The target is acylphosphatase, a small enzyme that hydrolyzes acyl phosphates. Its binding site in this study lay where an exposed β-strand runs beside a helix.

Target sequence: MRRIRLVIRGVVQGVGFRYSMQHIARGAGATGWVRNVTNGTVEAEVQGDAAAVETVLDWAAKGPRGGVVDGVSMTEMPTTPDESGFEIRRDA

Starting sequence of the 92-residue minibinder: DKVVVYLVVRVPKKKKKPKKIKKKNFEFKVEDGEITATATVEGIYVDDDGDWYLRLKLPYKPDLSEKEYNDLIEQQIKAARKFLKEYIKEEQ

Structure prediction before any mutation:
């Protein structure tokens, strides 16, 4: 069980990034959240087993067809017990 | 505690299939600071579309303001993408 914080940089807002990530994360069995940030980035926390977390990270490094991902930074975080769902949060 | 930062960058597909990938130490400098860091290449891989990816482990996360940190990460993304492009060119 791992938890990561992601910051996704590029042309990543207004391209369906958050909804696509939610779909990918739910399909992989990951929990957490994703949101737009006013500085133009997309930010997320992703929790799951190692395979689930890597699936979401690998997808995020490519992003949806309408976007351009310049890079993804990731840090490890403490896990959150009993988390369920993967939610889109209000913009930060 | 020391925070470890990972960085994943993507370069769009090339004509040729990838060759064997070896891990390398990868150095880059922060231009507006005195910090020199050696990044560890965690992997270089190619997806089914032919896009190349570089995953790095960065040895530090400086105690910077949010703006300074974001500027540093953007510079590191640029350096990482430049490294990957040169790597692909040499492997062609």
């Amino acid at each position: 069980m791992r938890r990561i914080r992601l910051v996704i940089r590029g042309v990543v807002q207004g391209v369906g990034f958050r909804y696509s990530m939610q779909h990918i994360a739910r399909g992989a069995g990951a929990t957490g959240w994703v949101r737009n940030v006013t500085n133009g980035t997309v930010e997320a926390e992703v929790q799951g087993d190692a395979a689930a977390v890597e699936t979401v990270l690998d997808w995020a490094a490519k992003g949806p067809r309408g976007g351009v991902v310049d890079g993804v930074s990731m840090t490890e975080m403490p896990t959150t017990p009993d988390e369920s769902g993967f939610e889109i949060r209000r913009d930060a | 505690d020391k925070v470890v930062v990972y960085l994943v960058v993507r370069v769009p597909k090339k004509k040729k299939k990838p060759k064997k990938i070896k891990k390398k130490n990868f150095e880059f400098k922060v231009e507006d600071g005195e910090i020199t860091a050696t990044a560890t290449v965690e992997g270089i891989y190619v997806d089914d579309d032919g896009d190349w990816y570089l995953r790095l482990k960065l040895p530090y996360k400086p105690d910077l303001s949010e703006k300074e940190y974001n500027d540093l990460i953007e510079q590191q993304i640029k350096a990482a993408r430049k490294f990957l492009k040169e790597y692909i060119k040499e492997e062609q």

All structures and binding outcomes described here were computed by a structure prediction model, and none was measured.

At the start, the binder's first strand paired with the target's edge strand, Y6 hydrogen bonding through its backbone to target M74, and V8 to target V72. Binder D47, D49, D51 and R55 met opposite charges on the target helix, while the binder's own helix lay over target R9, D70 and G71.

Round 1 introduced Y6V, L7I and P12S, and predicted binding improved. Binder V6 kept the tyrosine's backbone bond and packing with target M74, while I7 only grazed the target and S12 stayed clear. Binder R81 gained a hydrogen bond to the backbone of target D70. Valine and isoleucine favor β-strands and may have steadied the pairing edge. This design became the current lead.

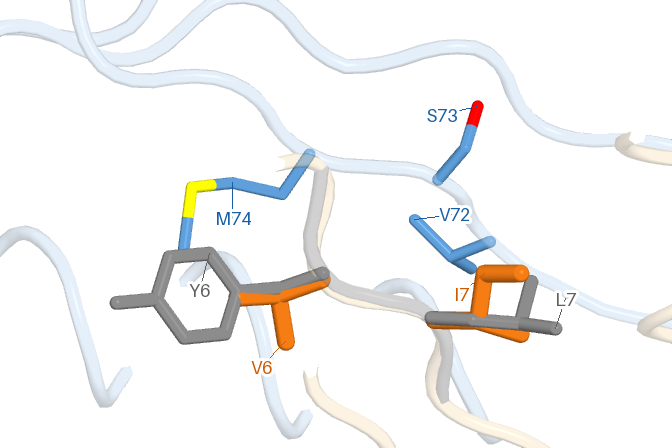
Y6V and L7I beside target V72, S73 and M74, with old side chains gray, new ones orange and target residues blue. In every panel, a dashed line is a polar contact in that particular model; the description keeps to bonds found in a majority of the models.

With V5F, E74M and R81K in round 2, predicted binding was sharply reduced. Binder V5 had lain against target S73, M74 and T75, but phenylalanine reached only S73, suggesting a poor fit for the ring. Binder M74 packed against target R9, and K81 traded the backbone hydrogen bond for a salt bridge to target D70. The mutations were dropped.

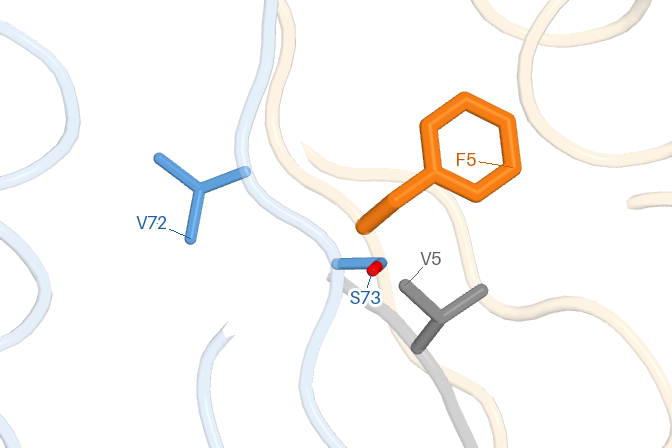
V5F near target V72 and S73, with the old binder laid onto the new pose.

Round 3 combined I7M, V8A and E74Y, which reduced predicted binding. Binder V8 had packed against target L57 and A61 and bonded to V72; alanine retained only A61, probably being too short to fill the space. The pose shifted, with binder M7 making little contact and Y74 resting on target R9. The current lead stood.

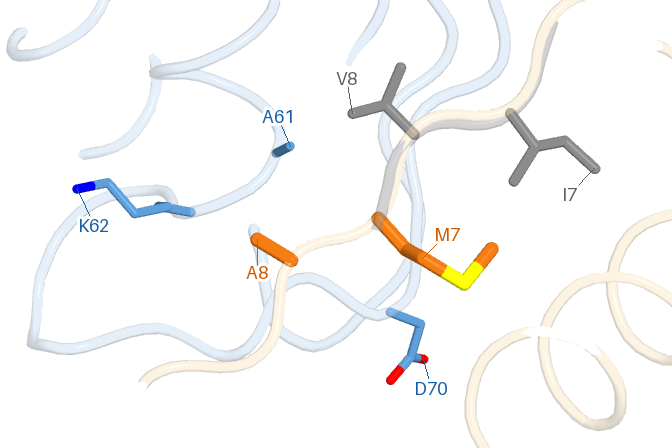
V8A and I7M near target A61, K62 and D70, with the old binder laid onto the new pose.

F28V, D48K and I77K followed in round 4, and predicted binding was greatly reduced. The model could not place this binder reliably, and it was discarded. Of the replaced residues, only I77 had steadily touched the target, at D70 and G71. A charged lysine may be a poor substitute for a hydrophobic side chain lying over glycine's exposed backbone.

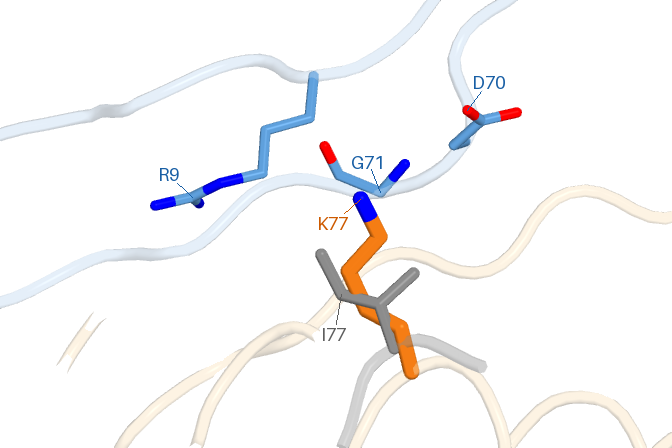
I77K near target R9, D70 and G71, with the variant laid onto the earlier design's pose.

In round 5, V9R, F28V and G43K improved predicted binding. Binder V9 had skimmed target D70 and G71, whereas the arginine lay against target K62 despite their like charges. The strand pairing slid by one residue: binder V5 took over the backbone bond to target M74, and I7 now packed against target L57 and A61 and bonded to V72. Binder V28 and K43 made no lasting contact. The new register may explain the gain, though no single mutation could be credited. All were carried into the new current lead.

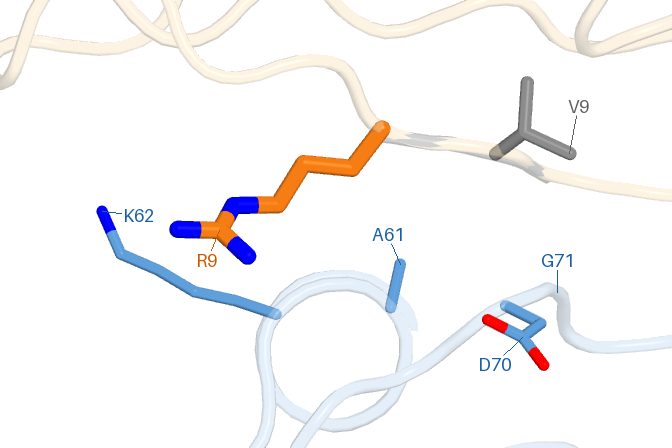
V9R among target A61, K62, D70 and G71.

Round 6 brought V6A, I7V and D47E, and a large reduction in predicted binding. Binder E47 preserved the salt bridge to target K62, but the strand slipped. A6 lost the valine's packing on target S73, and V7 left target L57 and A61 for V69 and D70. The smaller side chains plausibly held the register less well, and the variant was set aside.

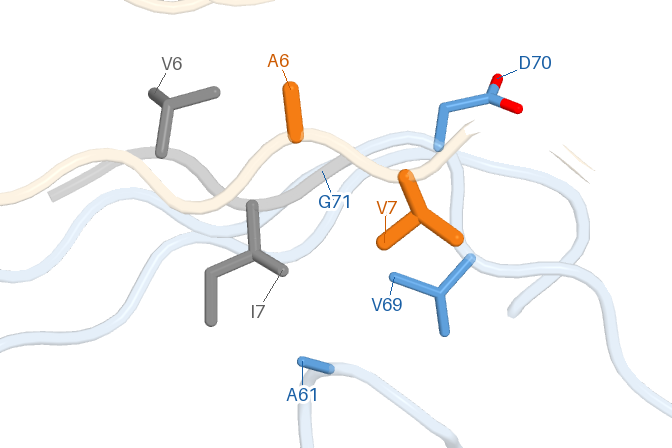
I7V and V6A near target A61, V69, D70 and G71, with the old binder laid onto the new pose.

For D47Y, D49E and R55H in round 7, predicted binding was also strongly reduced, and no dependable pose emerged. Binder D47 and D49 had formed salt bridges with target K62, and R55 with target E54 and D58. Tyrosine is uncharged and histidine short and mostly neutral, so charge pairing probably suffered. None was kept.

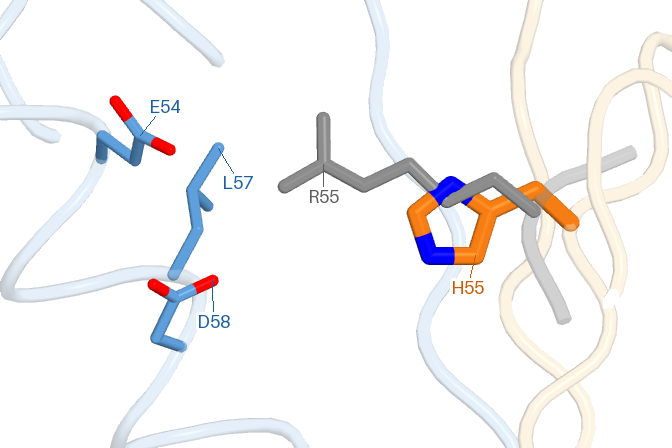
R55H beside target E54, L57 and D58.

Round 8 tested V4L, D49E and E74W; predicted binding was reduced. The pose shifted, moving binder position 4 from target T75 to S73 and pulling I7 off target L57 and A61. Binder E49, though still acidic, lost the link to target K62, and W74 exchanged a salt bridge with target R9 for packing and a backbone hydrogen bond. Those new contacts apparently did not make up for the losses, and the current lead was retained.

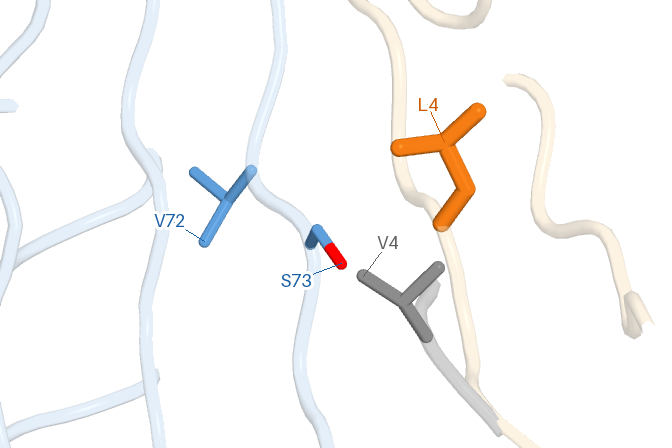
V4L near target V72 and S73, with the old binder laid onto the new pose.

V3E, V11P and K82E left predicted binding essentially unchanged in round 9. Binder position 3 still only brushed target M74 and T75, and the other positions stayed off the interface, which may explain the tolerance. Binder R55 lost its salt bridge to target D58 at no evident cost. The variant was not adopted.

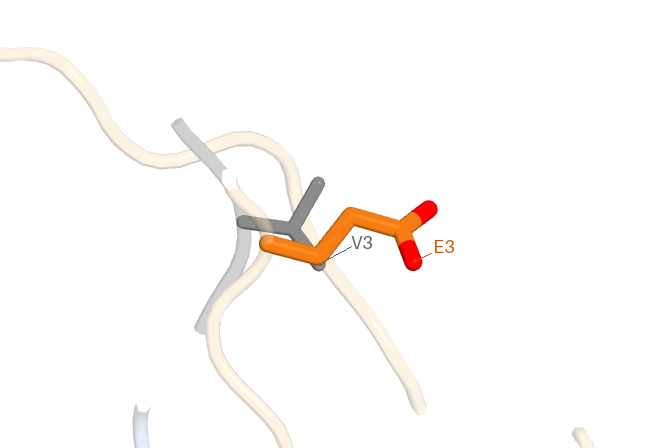
V3E, with no target residue close enough to be drawn.

After R9Q, Y45I and D51S in round 10, predicted binding was reduced. Binder Q9 no longer reached target K62, S51 scarcely touched it where aspartate had formed a salt bridge, and I45 lacked the hydroxyl for bonding to target D58. The backbone bond to target M74 passed from binder V5 to V4. Any relief from removing the like-charge pair seemed outweighed, so the current lead remained.

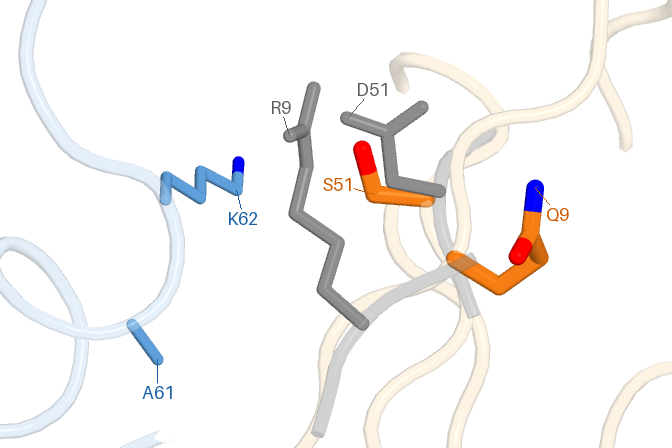
R9Q and D51S near target A61 and K62.

Round 11, with Y53M, N70W and I77Q, reduced predicted binding severely and left the binder's placement uncertain. Binder Y53 had covered target A61, I77 had rested on target R9 and G71, and N70 had been marginal. Losing the ring or putting a polar group at 77 could each have weakened packing. The design was rejected.

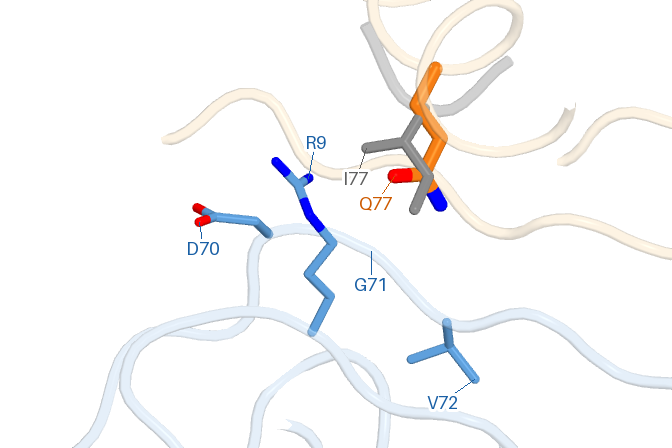
I77Q near target R9, D70, G71 and V72.

The mutations of round 12 were R9L, Y60E and I77R, and predicted binding was much reduced. No reliable complex was obtained, and they were abandoned. Binder R9 had lain along target K62, while Y60 had only grazed target T75. Arginine at 77 would bring positive charge near target R9, although the other mutations may share responsibility.

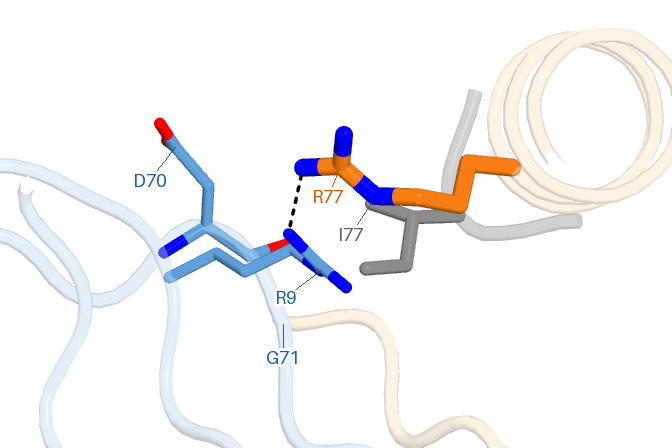
I77R near target R9, D70 and G71.

Round 13 paired V5A with V8M and Y53W, greatly reducing predicted binding. The pose could not be established, so the current lead was kept. Binder V5 had bonded to and packed against target M74, and alanine offers less surface and less strand preference. Tryptophan might also have crowded target A61, whereas binder V8 had by then been peripheral.

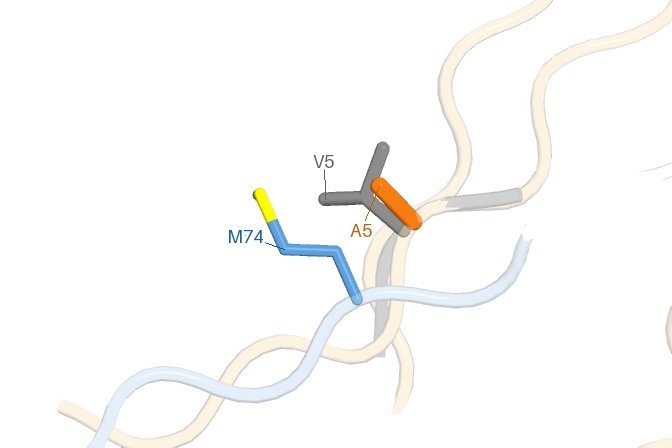
V5A beside target M74.

With L58A, Q76M and E91Q in round 14, predicted binding improved. None of these binder positions held a steady target contact before or after, so direct contacts did not explain the result. Binder Y45 gained packing on target D58, and I73 on target S73, perhaps through a small adjustment of the fold. This became the current lead.

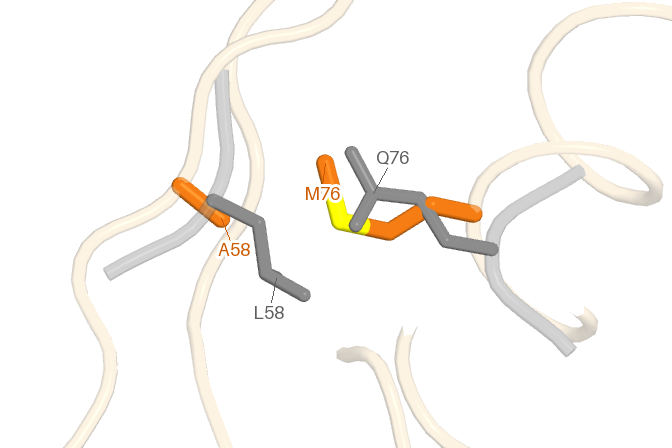
L58A and Q76M, with no target residue close enough to be drawn.

Round 15 made V5T, N70D and I73V, with little change in predicted binding. Binder T5, β-branched like valine, kept the backbone bond to target M74 but not the packing. V73 still lay against target R9 and S73, and binder D70 remained at the fringe of target R9. Similar shapes apparently sufficed, but the current lead was not replaced.

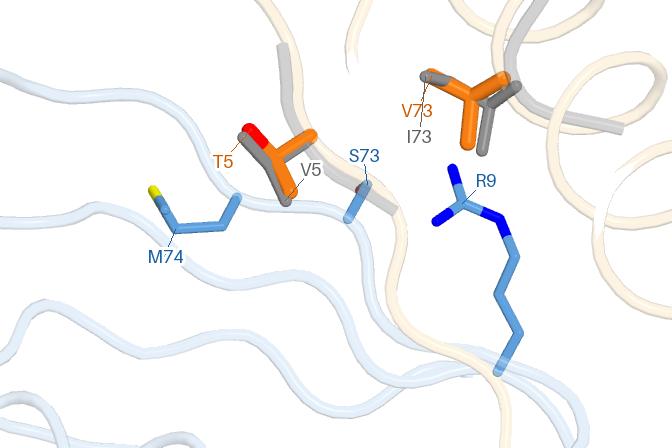
V5T and I73V near target R9, S73 and M74.

In round 16, K23G, E42L and Y45R reduced predicted binding markedly, yielding no trustworthy pose. Only binder Y45 had engaged the target, packing against and hydrogen bonding to D58. Arginine could in principle pair with that aspartate, but may not have replaced the ring's fit; the other mutations could also have disturbed the fold. They were not retained.

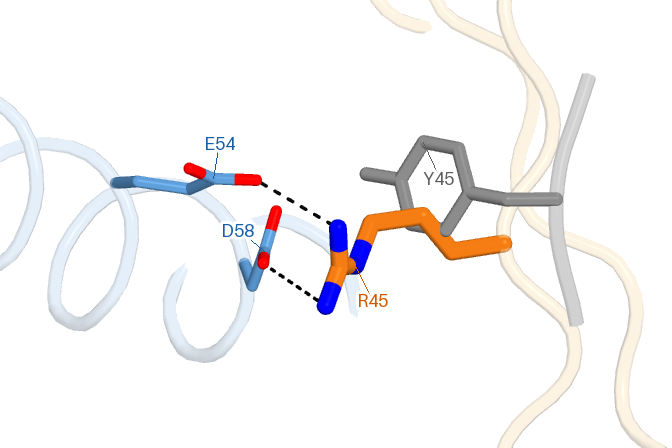
Y45R near target E54 and D58.

The best design was that of round 14, which combined its mutations with those of rounds 1 and 5. Its interface was confidently modelled, and its predicted binding was greatly improved over the start.

Final sequence: DKVVVVIVRRVSKKKKKPKKIKKKNFEVKVEDGEITATATVEKIYVDDDGDWYLRLKAPYKPDLSEKEYNDLIEQMIKAARKFLKEYIKEQQ

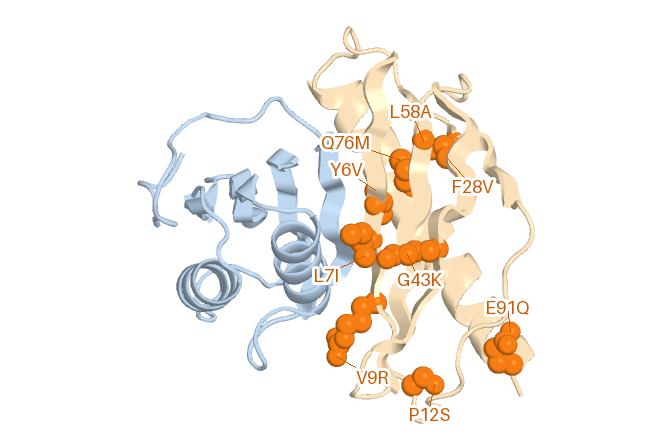
The final complex, with the target pale blue, the binder pale orange and side chains that differ from the start as orange spheres.

For this target, the predictions favor a paired strand of β-branched residues: valine or threonine at binder position 5 bonding to target M74, valines at 4 and 6 against target T75 and S73, and isoleucine at 7 bonding to target V72 and packing against L57 and A61. Along the target helix, they favor binder aspartates 47, 49 and 51 around K62, R55 facing E54 and D58, and tyrosines 45 and 53 on D58 and A61, with binder R9 accommodated beside K62. On the binder helix, they favor aliphatic residues at 73 and 77, E74 against target R9, and R81 against target D70.

Since mutations were always made in groups, the warnings are inferences. The predictions argue against shrinking or greatly enlarging the strand's packing residues, removing the charges and tyrosines that face the target helix, putting bulky uncharged residues at binder position 74, or making position 77 polar or charged.